Researcher: The target is the small ribosomal subunit protein bS16 from Spirochaetota. The site mixes exposed hydrophobic side chains with charges of both signs, so a binder has to cover the greasy parts while accommodating the polar ones. The binder is a nanobody, and numbering runs sequentially along each chain, without an antibody scheme.

The target sequence is: MVKIRLKRFGTKKRPYYRIVVAESRNPRDGRVLDEVGLYHPIEKDPEKQIVVKEEQVREWLKRGAQPSETVKRLLNKKNITVK

The starting nanobody is: DVQLVESGGGLVQAGGSLRVSCAASGRTFSKLLVGWFRQAPGKEREFVAAILIDLDVRYYADSVKGRFTISRDSAKNTVYLQMNSLKPEDTAVYYCAADPRRNPPGYYEAEEYDYWGQGTQVTVSS

The predicted pose of the binder on its target:
Amino acid sequence: MVKIRLKRFGTKKRPYYRIVVAESRNPRDGRVLDEVGLYHPIEKDPEKQIVVKEEQVREWLKRGAQPSETVKRLLNKKNITVK
Amino acid sequence: DVQLVESGGGLVQAGGSLRVSCAASGRTFSKLLVGWFRQAPGKEREFVAAILIDLDVRYYADSVKGRFTISRDSAKNTVYLQMNSLKPEDTAVYYCAADPRRNPPGYYEAEEYDYWGQGTQVTVSS
């Protein structure tokens, strides 16, 4: 099962996430199949707070990748509707 | 490892424009955060601009916003800094730097970058 989830970087004061595609069998920090975006929660510029490779994400969703609840909310904010 | 070669520096009049280039090799270009820093004589190296290559996310120091544009050409493994409306205070050696960890929260800190070019001189005459 392939999942789309956040991978945490940065520090507590400067949190930063990448949106990654990974196999569910792997540990959370294990093998990553693709990196498809970022989430920079303290960034004030909306265009830089959530950045997504839309076409790649849509392709992974077509292939059955399952986004986490948080990733679903981020994708919906970017008008990438998740079934 | 990453090798970085800057080019395109020179002498230009105030109000003029100049484009400097940074050619990168040695690692996959798309997996880099590339930054430009500058250092004037007697001053500390200061952040100018950075680009997260794979996502094309661009960052600028306040002093250059609206005047400078960072961009990339992935076919040539090259990052550009287009400098418009140049001022004498923009005179400095401009350094290209690369961070393969792609850590955007630290993009403005020179210590976050592991690889550096030799620098290219930009001189803006009044």

How does it meet the site?

Modeller: Every structure and outcome here is computed, not measured. In CDR2, the binder's L55 and V57 cover a patch formed by the target's G37, L38, K48, V51 and K53. CDR3 reaches the target's R14, Y16, R18 and E35.

Researcher: What does P105A do in CDR3?

Modeller: The modelled interface improves, and this mutant becomes the best design so far. Proline lay against the target's Y16 and made a backbone hydrogen bond to R14, whereas alanine only grazes H40. However, the binder's P104 now reaches the target's L38, so removing a rigid ring may let the loop settle more favorably.

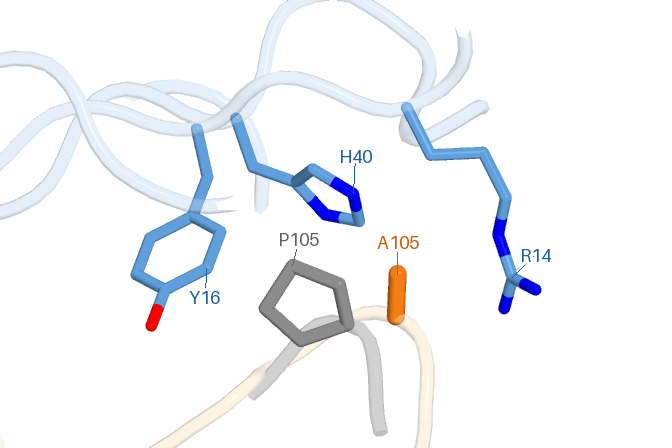
P105A beside target R14, Y16 and H40, with the old side chain gray, the new one orange and target residues blue. The close-ups each come from a single predicted structure, whose polar contacts are dashed; the text counts only contacts that most of the models share.

Researcher: Building on that, what about R58L in CDR2 together with R102K in CDR3?

Modeller: The modelled interaction gets weaker, so neither is kept. Position 58 retains its backbone hydrogen bond to the target's K48. Lysine at 102, like arginine, forms a salt bridge with the target's E35 and rests against the like-charged R18. These contacts don't explain the loss, and neither substitution can be singled out.

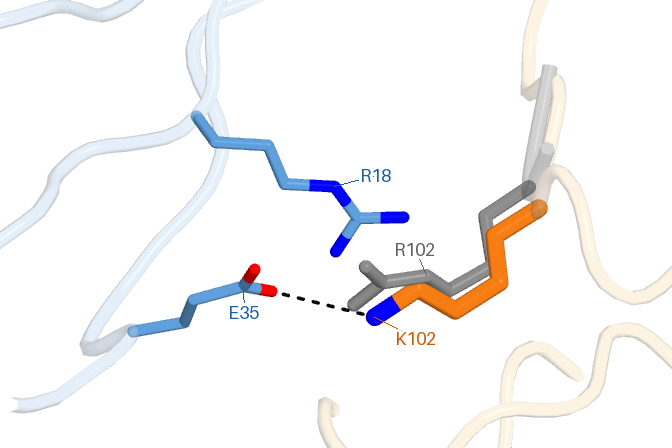
R102K with target R18 and E35.

Researcher: And V57L in CDR2?

Modeller: The modelled interface is essentially unchanged, and valine stays. Both side chains sit against the target's K48 and V51, so the extra carbon finds no new partner.

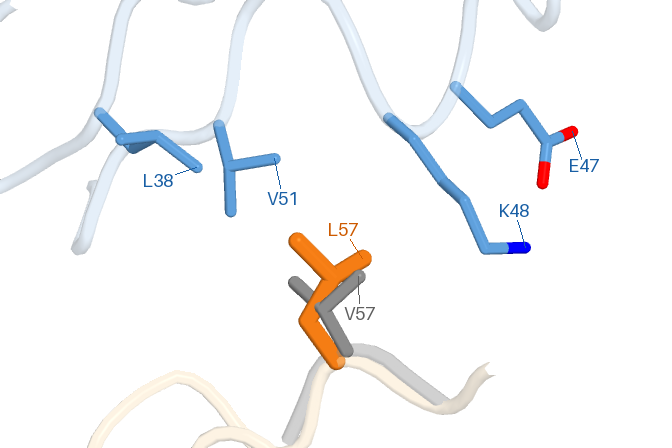
V57L among target L38, E47, K48 and V51.

Researcher: How does Y59H fare, also in CDR2?

Modeller: The modelled interface deteriorates sharply. Tyrosine rests against the target's K48, and with histidine the nanobody has no reliable placement. A broad aromatic ring suits the hydrocarbon stretch of a lysine, and the smaller, more polar imidazole may be a poor replacement.

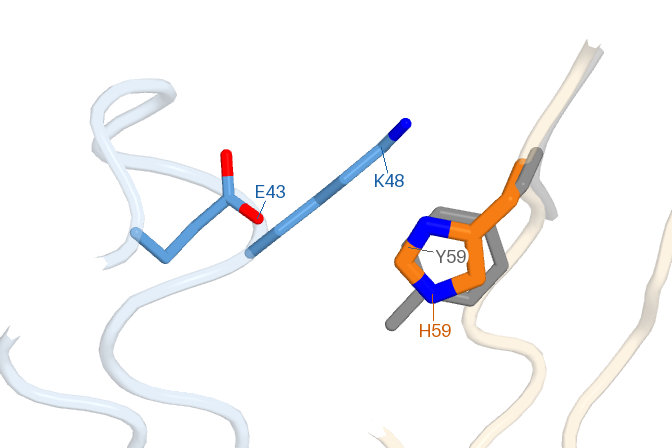
Y59H near target E43 and K48.

Researcher: What about Y59L?

Modeller: It makes the modelled interaction much weaker. Again the tyrosine's contact with the target's K48 gives way to an uncertain pose. Leucine is hydrophobic but branched and shorter, which suggests that hydrophobicity alone is not enough here.

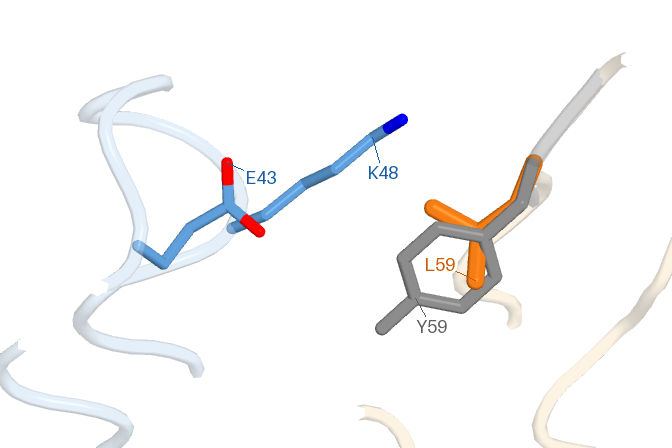
Y59L laid onto the earlier design's pose, near target E43 and K48.

Researcher: What happens with L55N in the same loop?

Modeller: The modelled interaction gets weaker. Leucine spans the target's G37, L38, V51 and K53, while asparagine holds only L38. The binder's Y59 also loses the target's K48, and P104 loses L38. A polar amide probably covers this largely nonpolar patch poorly, with effects that spread to both loops.

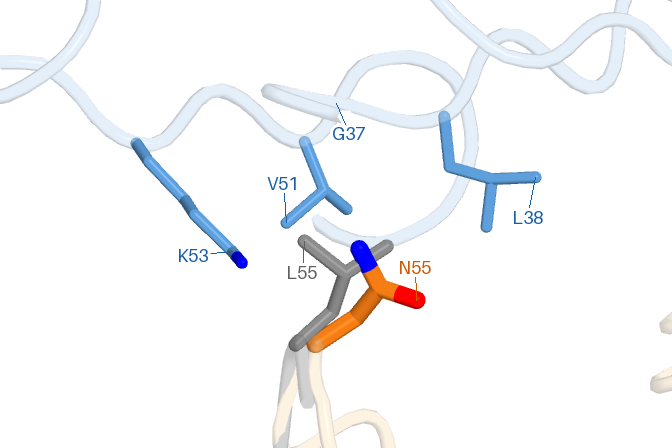
L55N with target G37, L38, V51 and K53.

Researcher: And Y59R?

Modeller: There is a large deterioration in the modelled interface, and no dependable pose remains. Arginine would put a positive charge where tyrosine met the target's K48. Repulsion could contribute, but uncharged leucine fares badly too, so loss of the tyrosine is the simpler inference.

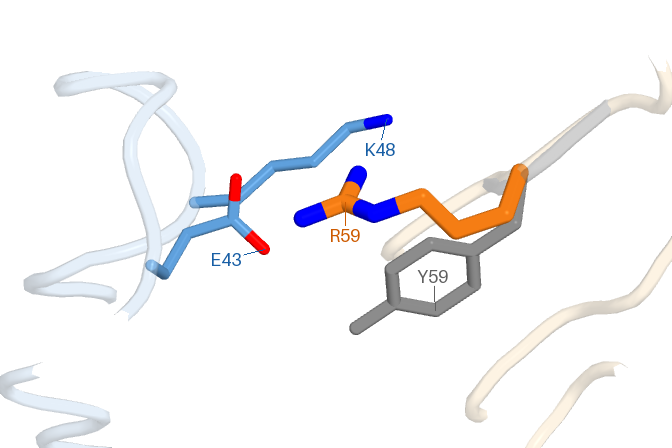
Y59R superimposed on the earlier design's pose, near target E43 and K48.

Researcher: In CDR3, what does P104A do?

Modeller: The modelled interaction weakens, so proline stays. It touches the target's Y16, L38 and H40, and alanine keeps only Y16. The binder's R101 also loses a backbone hydrogen bond to the target's R18. There are gains, as the binder's D54 forms a salt bridge with R18 and both R102 and A105 engage Y16, but they apparently cannot make up for the losses. A methyl group seems too small for this space.

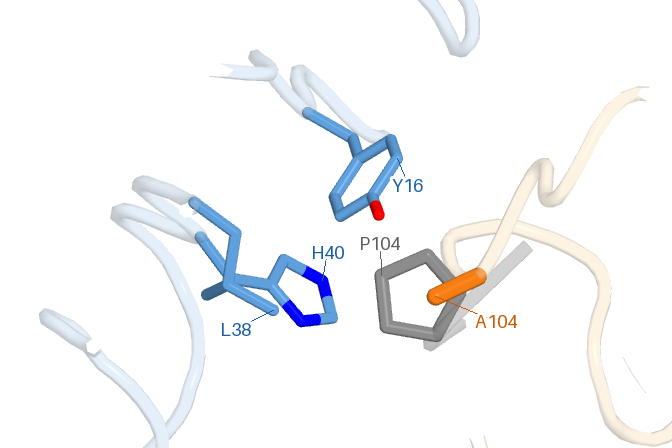
P104A facing target Y16, L38 and H40.

Researcher: What about V57L combined with P104I?

Modeller: The modelled interaction gets stronger, making this the best design so far. Position 57 still meets the target's K48 and V51, and isoleucine keeps proline's partners, Y16, L38 and H40. The binder's R102 gains a backbone hydrogen bond to Y16, A105 settles against that ring, and Y108 hydrogen-bonds to the target's R14. The binder's D54 is no longer close to the like-charged E35, though L55 loses the target's G37. Since V57L alone made little difference, P104I is the likelier cause, perhaps because it supplies nonpolar bulk without proline's backbone constraint.

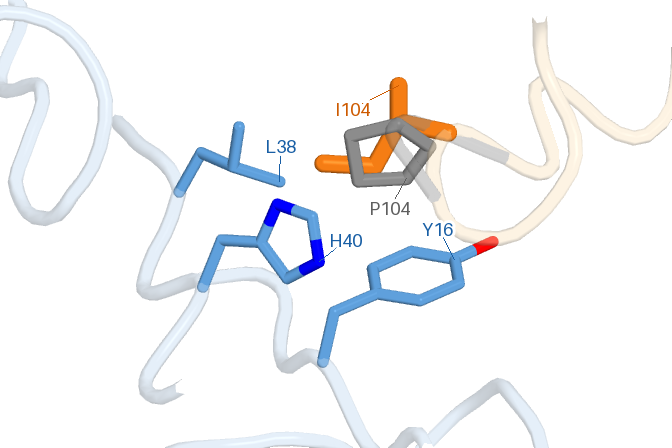
P104I facing target Y16, L38 and H40.

Researcher: And if L57V now restores the original residue?

Modeller: The modelled interface improves, and this mutant is carried forward as the best design so far. Valine touches the target's K48 and V51 just as leucine did, and the binder's L55 regains G37. With isoleucine at 104, the smaller residue may leave L55 more room to seat itself. This also isolates P104I as beneficial, since it is now the only difference from the P105A mutant.

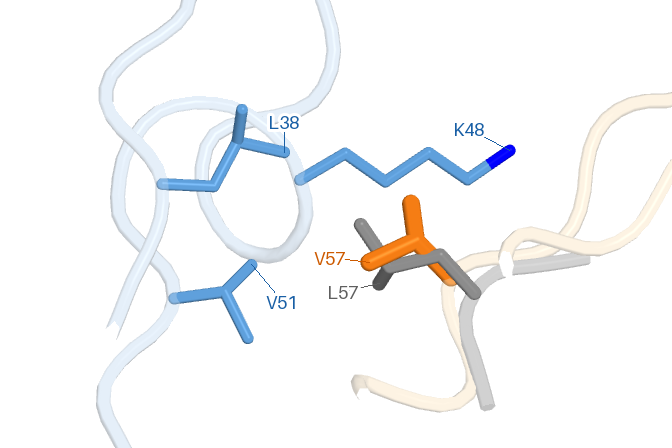
L57V beside target L38, K48 and V51.

Researcher: How does Y59E do in this design?

Modeller: The modelled interaction becomes far weaker. Tyrosine now only brushes the target's L38, H40, E43 and K48, yet with glutamate the complex has no trustworthy pose. An acid might pair with K48, but it would also lie near E43. Both charges have fared badly here, which points to the missing tyrosine more than to electrostatics.

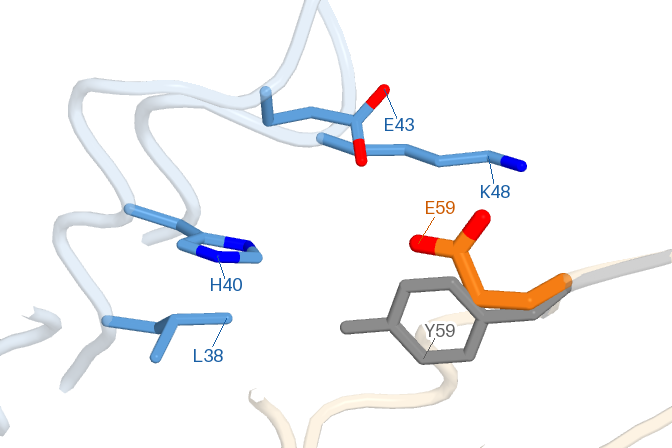
Y59E placed on the earlier design's pose, near target L38, H40, E43 and K48.

Researcher: What comes of L55M with V57D?

Modeller: The modelled interface deteriorates severely. The binder's L55 and V57 covered the target's G37, L38, K48, V51 and K53, and the mutant cannot be placed with confidence. Aspartate would be costly to bury against V51, and methionine is more flexible than leucine, but their effects cannot be separated.

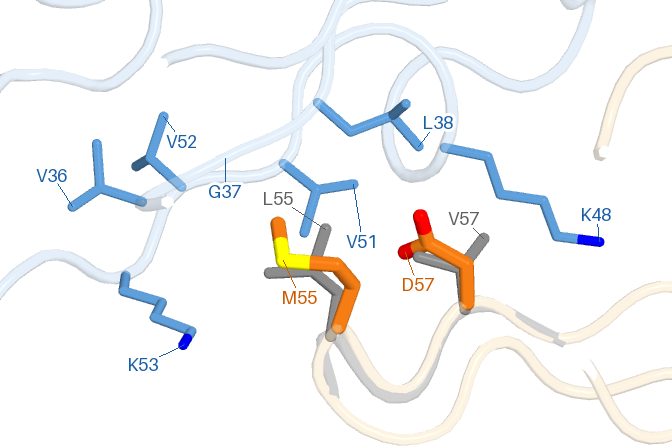
L55M and V57D laid onto the earlier design's pose, around target G37, L38, K48, V51 and K53.

Researcher: And L52V, in CDR2?

Modeller: A much weaker modelled interaction results. Leucine only skims the target's L38, and valine makes no consistent contact, while the binder's A105 picks up the target's R14. Such small contact changes don't account for so large a drop. Leucine may support the shape of the binding loops.

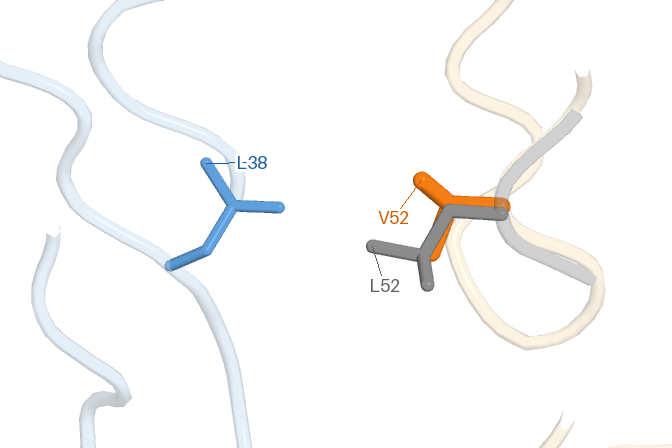
L52V near target L38.

Researcher: What does R102S do in CDR3?

Modeller: The modelled interface deteriorates. Arginine makes a salt bridge with the target's E35 and a backbone hydrogen bond to Y16, despite lying near R18. Serine loses both and hardly reaches Y16 and R18, and the binder's R101 loses its backbone bond to R18. The long, positive side chain probably anchors this stretch, which seems worth the nearby like charge.

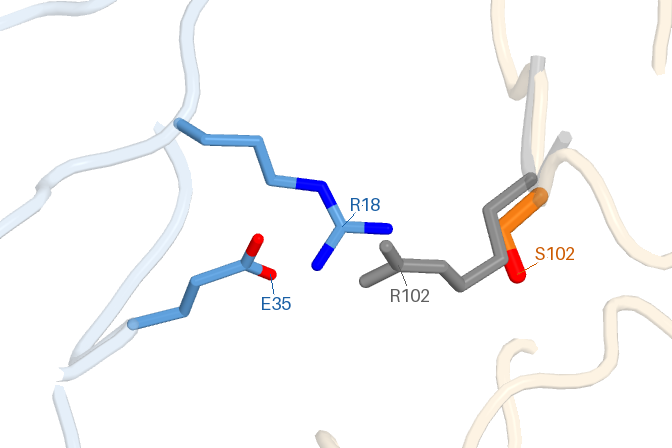
R102S with target R18 and E35.

Researcher: What about R58I in CDR2?

Modeller: It weakens the modelled interaction. The backbone hydrogen bond to the target's K48 survives, but the binder's D54 now sits near the target's E35, acid beside acid. That may contribute, though the contacts don't show why arginine is preferred. The earlier mutant containing R58L was also weaker in the predictions.

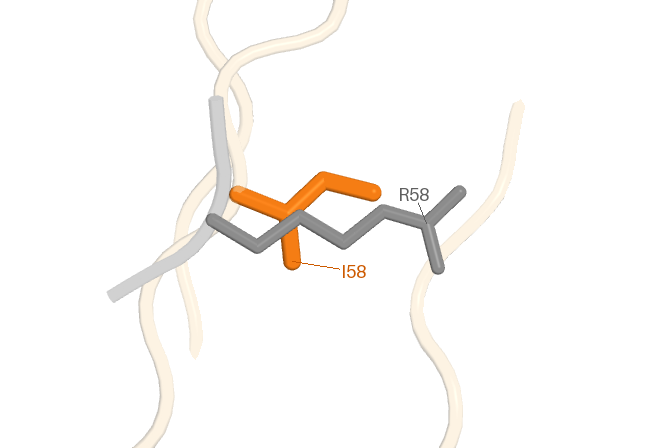
R58I, with no target residue close enough to be drawn.

Researcher: And K31R in CDR1?

Modeller: The modelled interaction stays about the same, so lysine is retained. It has no lasting contact with the target, and arginine just reaches the target's E35. The charges are complementary, but so glancing an approach seems to add little.

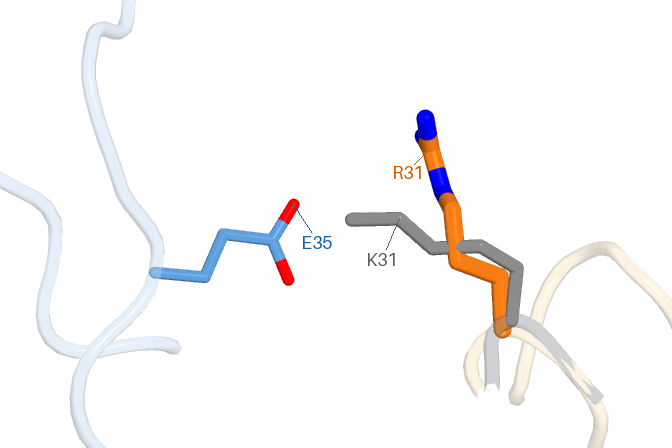
K31R near target E35.

Researcher: How does Y108P fare in CDR3?

Modeller: The modelled interface deteriorates. In the best design so far, tyrosine lightly touches the target's R14, and proline has no stable contact. Besides removing that touch, proline restricts the backbone and takes away its amide hydrogen, which could disturb the loop.

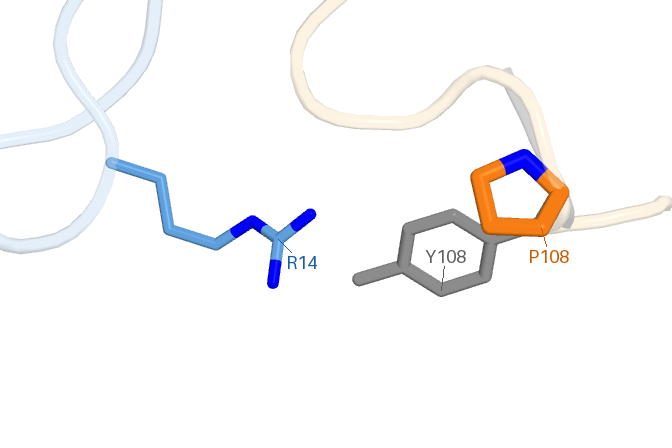
Y108P near target R14.

Researcher: What about K31E together with R102D?

Modeller: The modelled interaction gets far weaker, with no credible pose. The binder's K31 had no regular partner, but R102 paired with the target's E35 and bonded to Y16 through its backbone. Both substitutions put acids in the neighborhood of E35, so repulsion is plausible, although neither is tested alone.

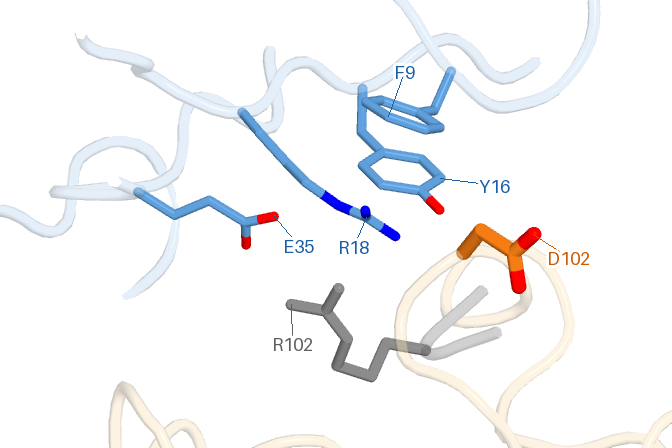
R102D overlaid on the earlier design's pose, with target F9, Y16, R18 and E35.

Researcher: And Y59M?

Modeller: The modelled interface deteriorates greatly. Tyrosine's light contacts with the target's L38, H40, E43 and K48 give way to an unreliable pose. Methionine offers length and hydrophobicity but no flat ring. Given such faint contacts, tyrosine may also help to organize the binder's own surface.

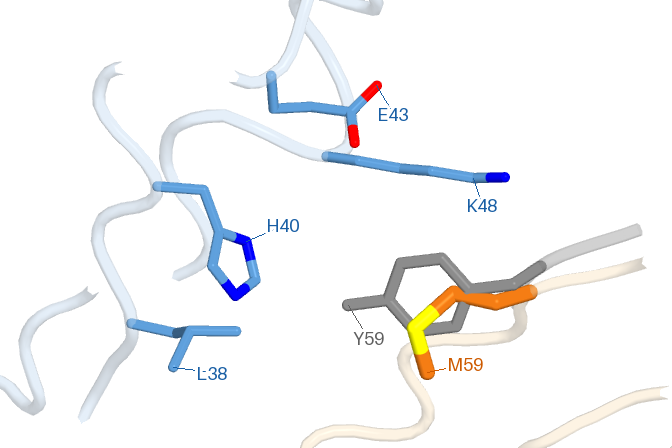
Y59M among target L38, H40, E43 and K48.

Researcher: Which design is best overall?

Modeller: The one carrying P104I and P105A, with valine at 57 as in the start. Its modelled interaction is far stronger than the starting nanobody's, though the predicted interface is only moderately confident.

Its sequence is: DVQLVESGGGLVQAGGSLRVSCAASGRTFSKLLVGWFRQAPGKEREFVAAILIDLDVRYYADSVKGRFTISRDSAKNTVYLQMNSLKPEDTAVYYCAADPRRNIAGYYEAEEYDYWGQGTQVTVSS

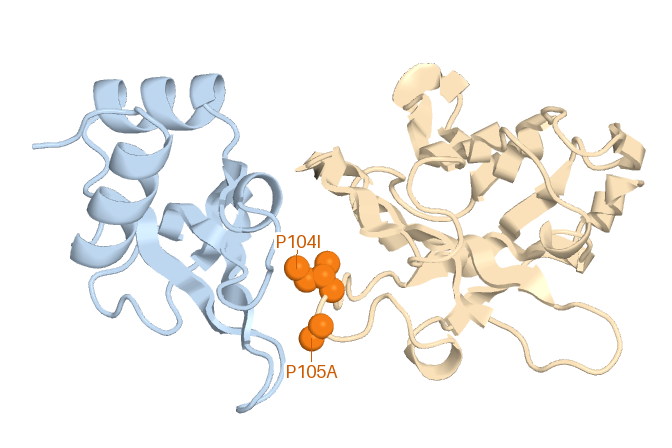
The final complex, with the target pale blue, the binder pale orange and the side chains that differ from the start as orange spheres.

Researcher: So what does this target want from a binder?

Modeller: The predictions favor nonpolar cover from two loops. In CDR3, isoleucine at 104 lies against the target's Y16, L38 and H40, with a small alanine at 105 beside Y16. In CDR2, leucine at 55 and a compact valine at 57 cover the patch around the target's V51.

Polar contacts frame that cover. Arginine at 102 pairs with the target's E35, and the binder's D54 pairs with K53. The backbones of the binder's R58, R101 and R102 bond to the target's K48, R18 and Y16, respectively.

The predictions also favor keeping the binder's L52, R58, Y59 and Y108, although their side chains make little direct contact. Y59 tolerates none of the replacements tried. They argue against shrinking 52, 102 or 104, putting proline at 108, bringing polar groups onto the hydrophobic patch, or adding acids near the target's E35.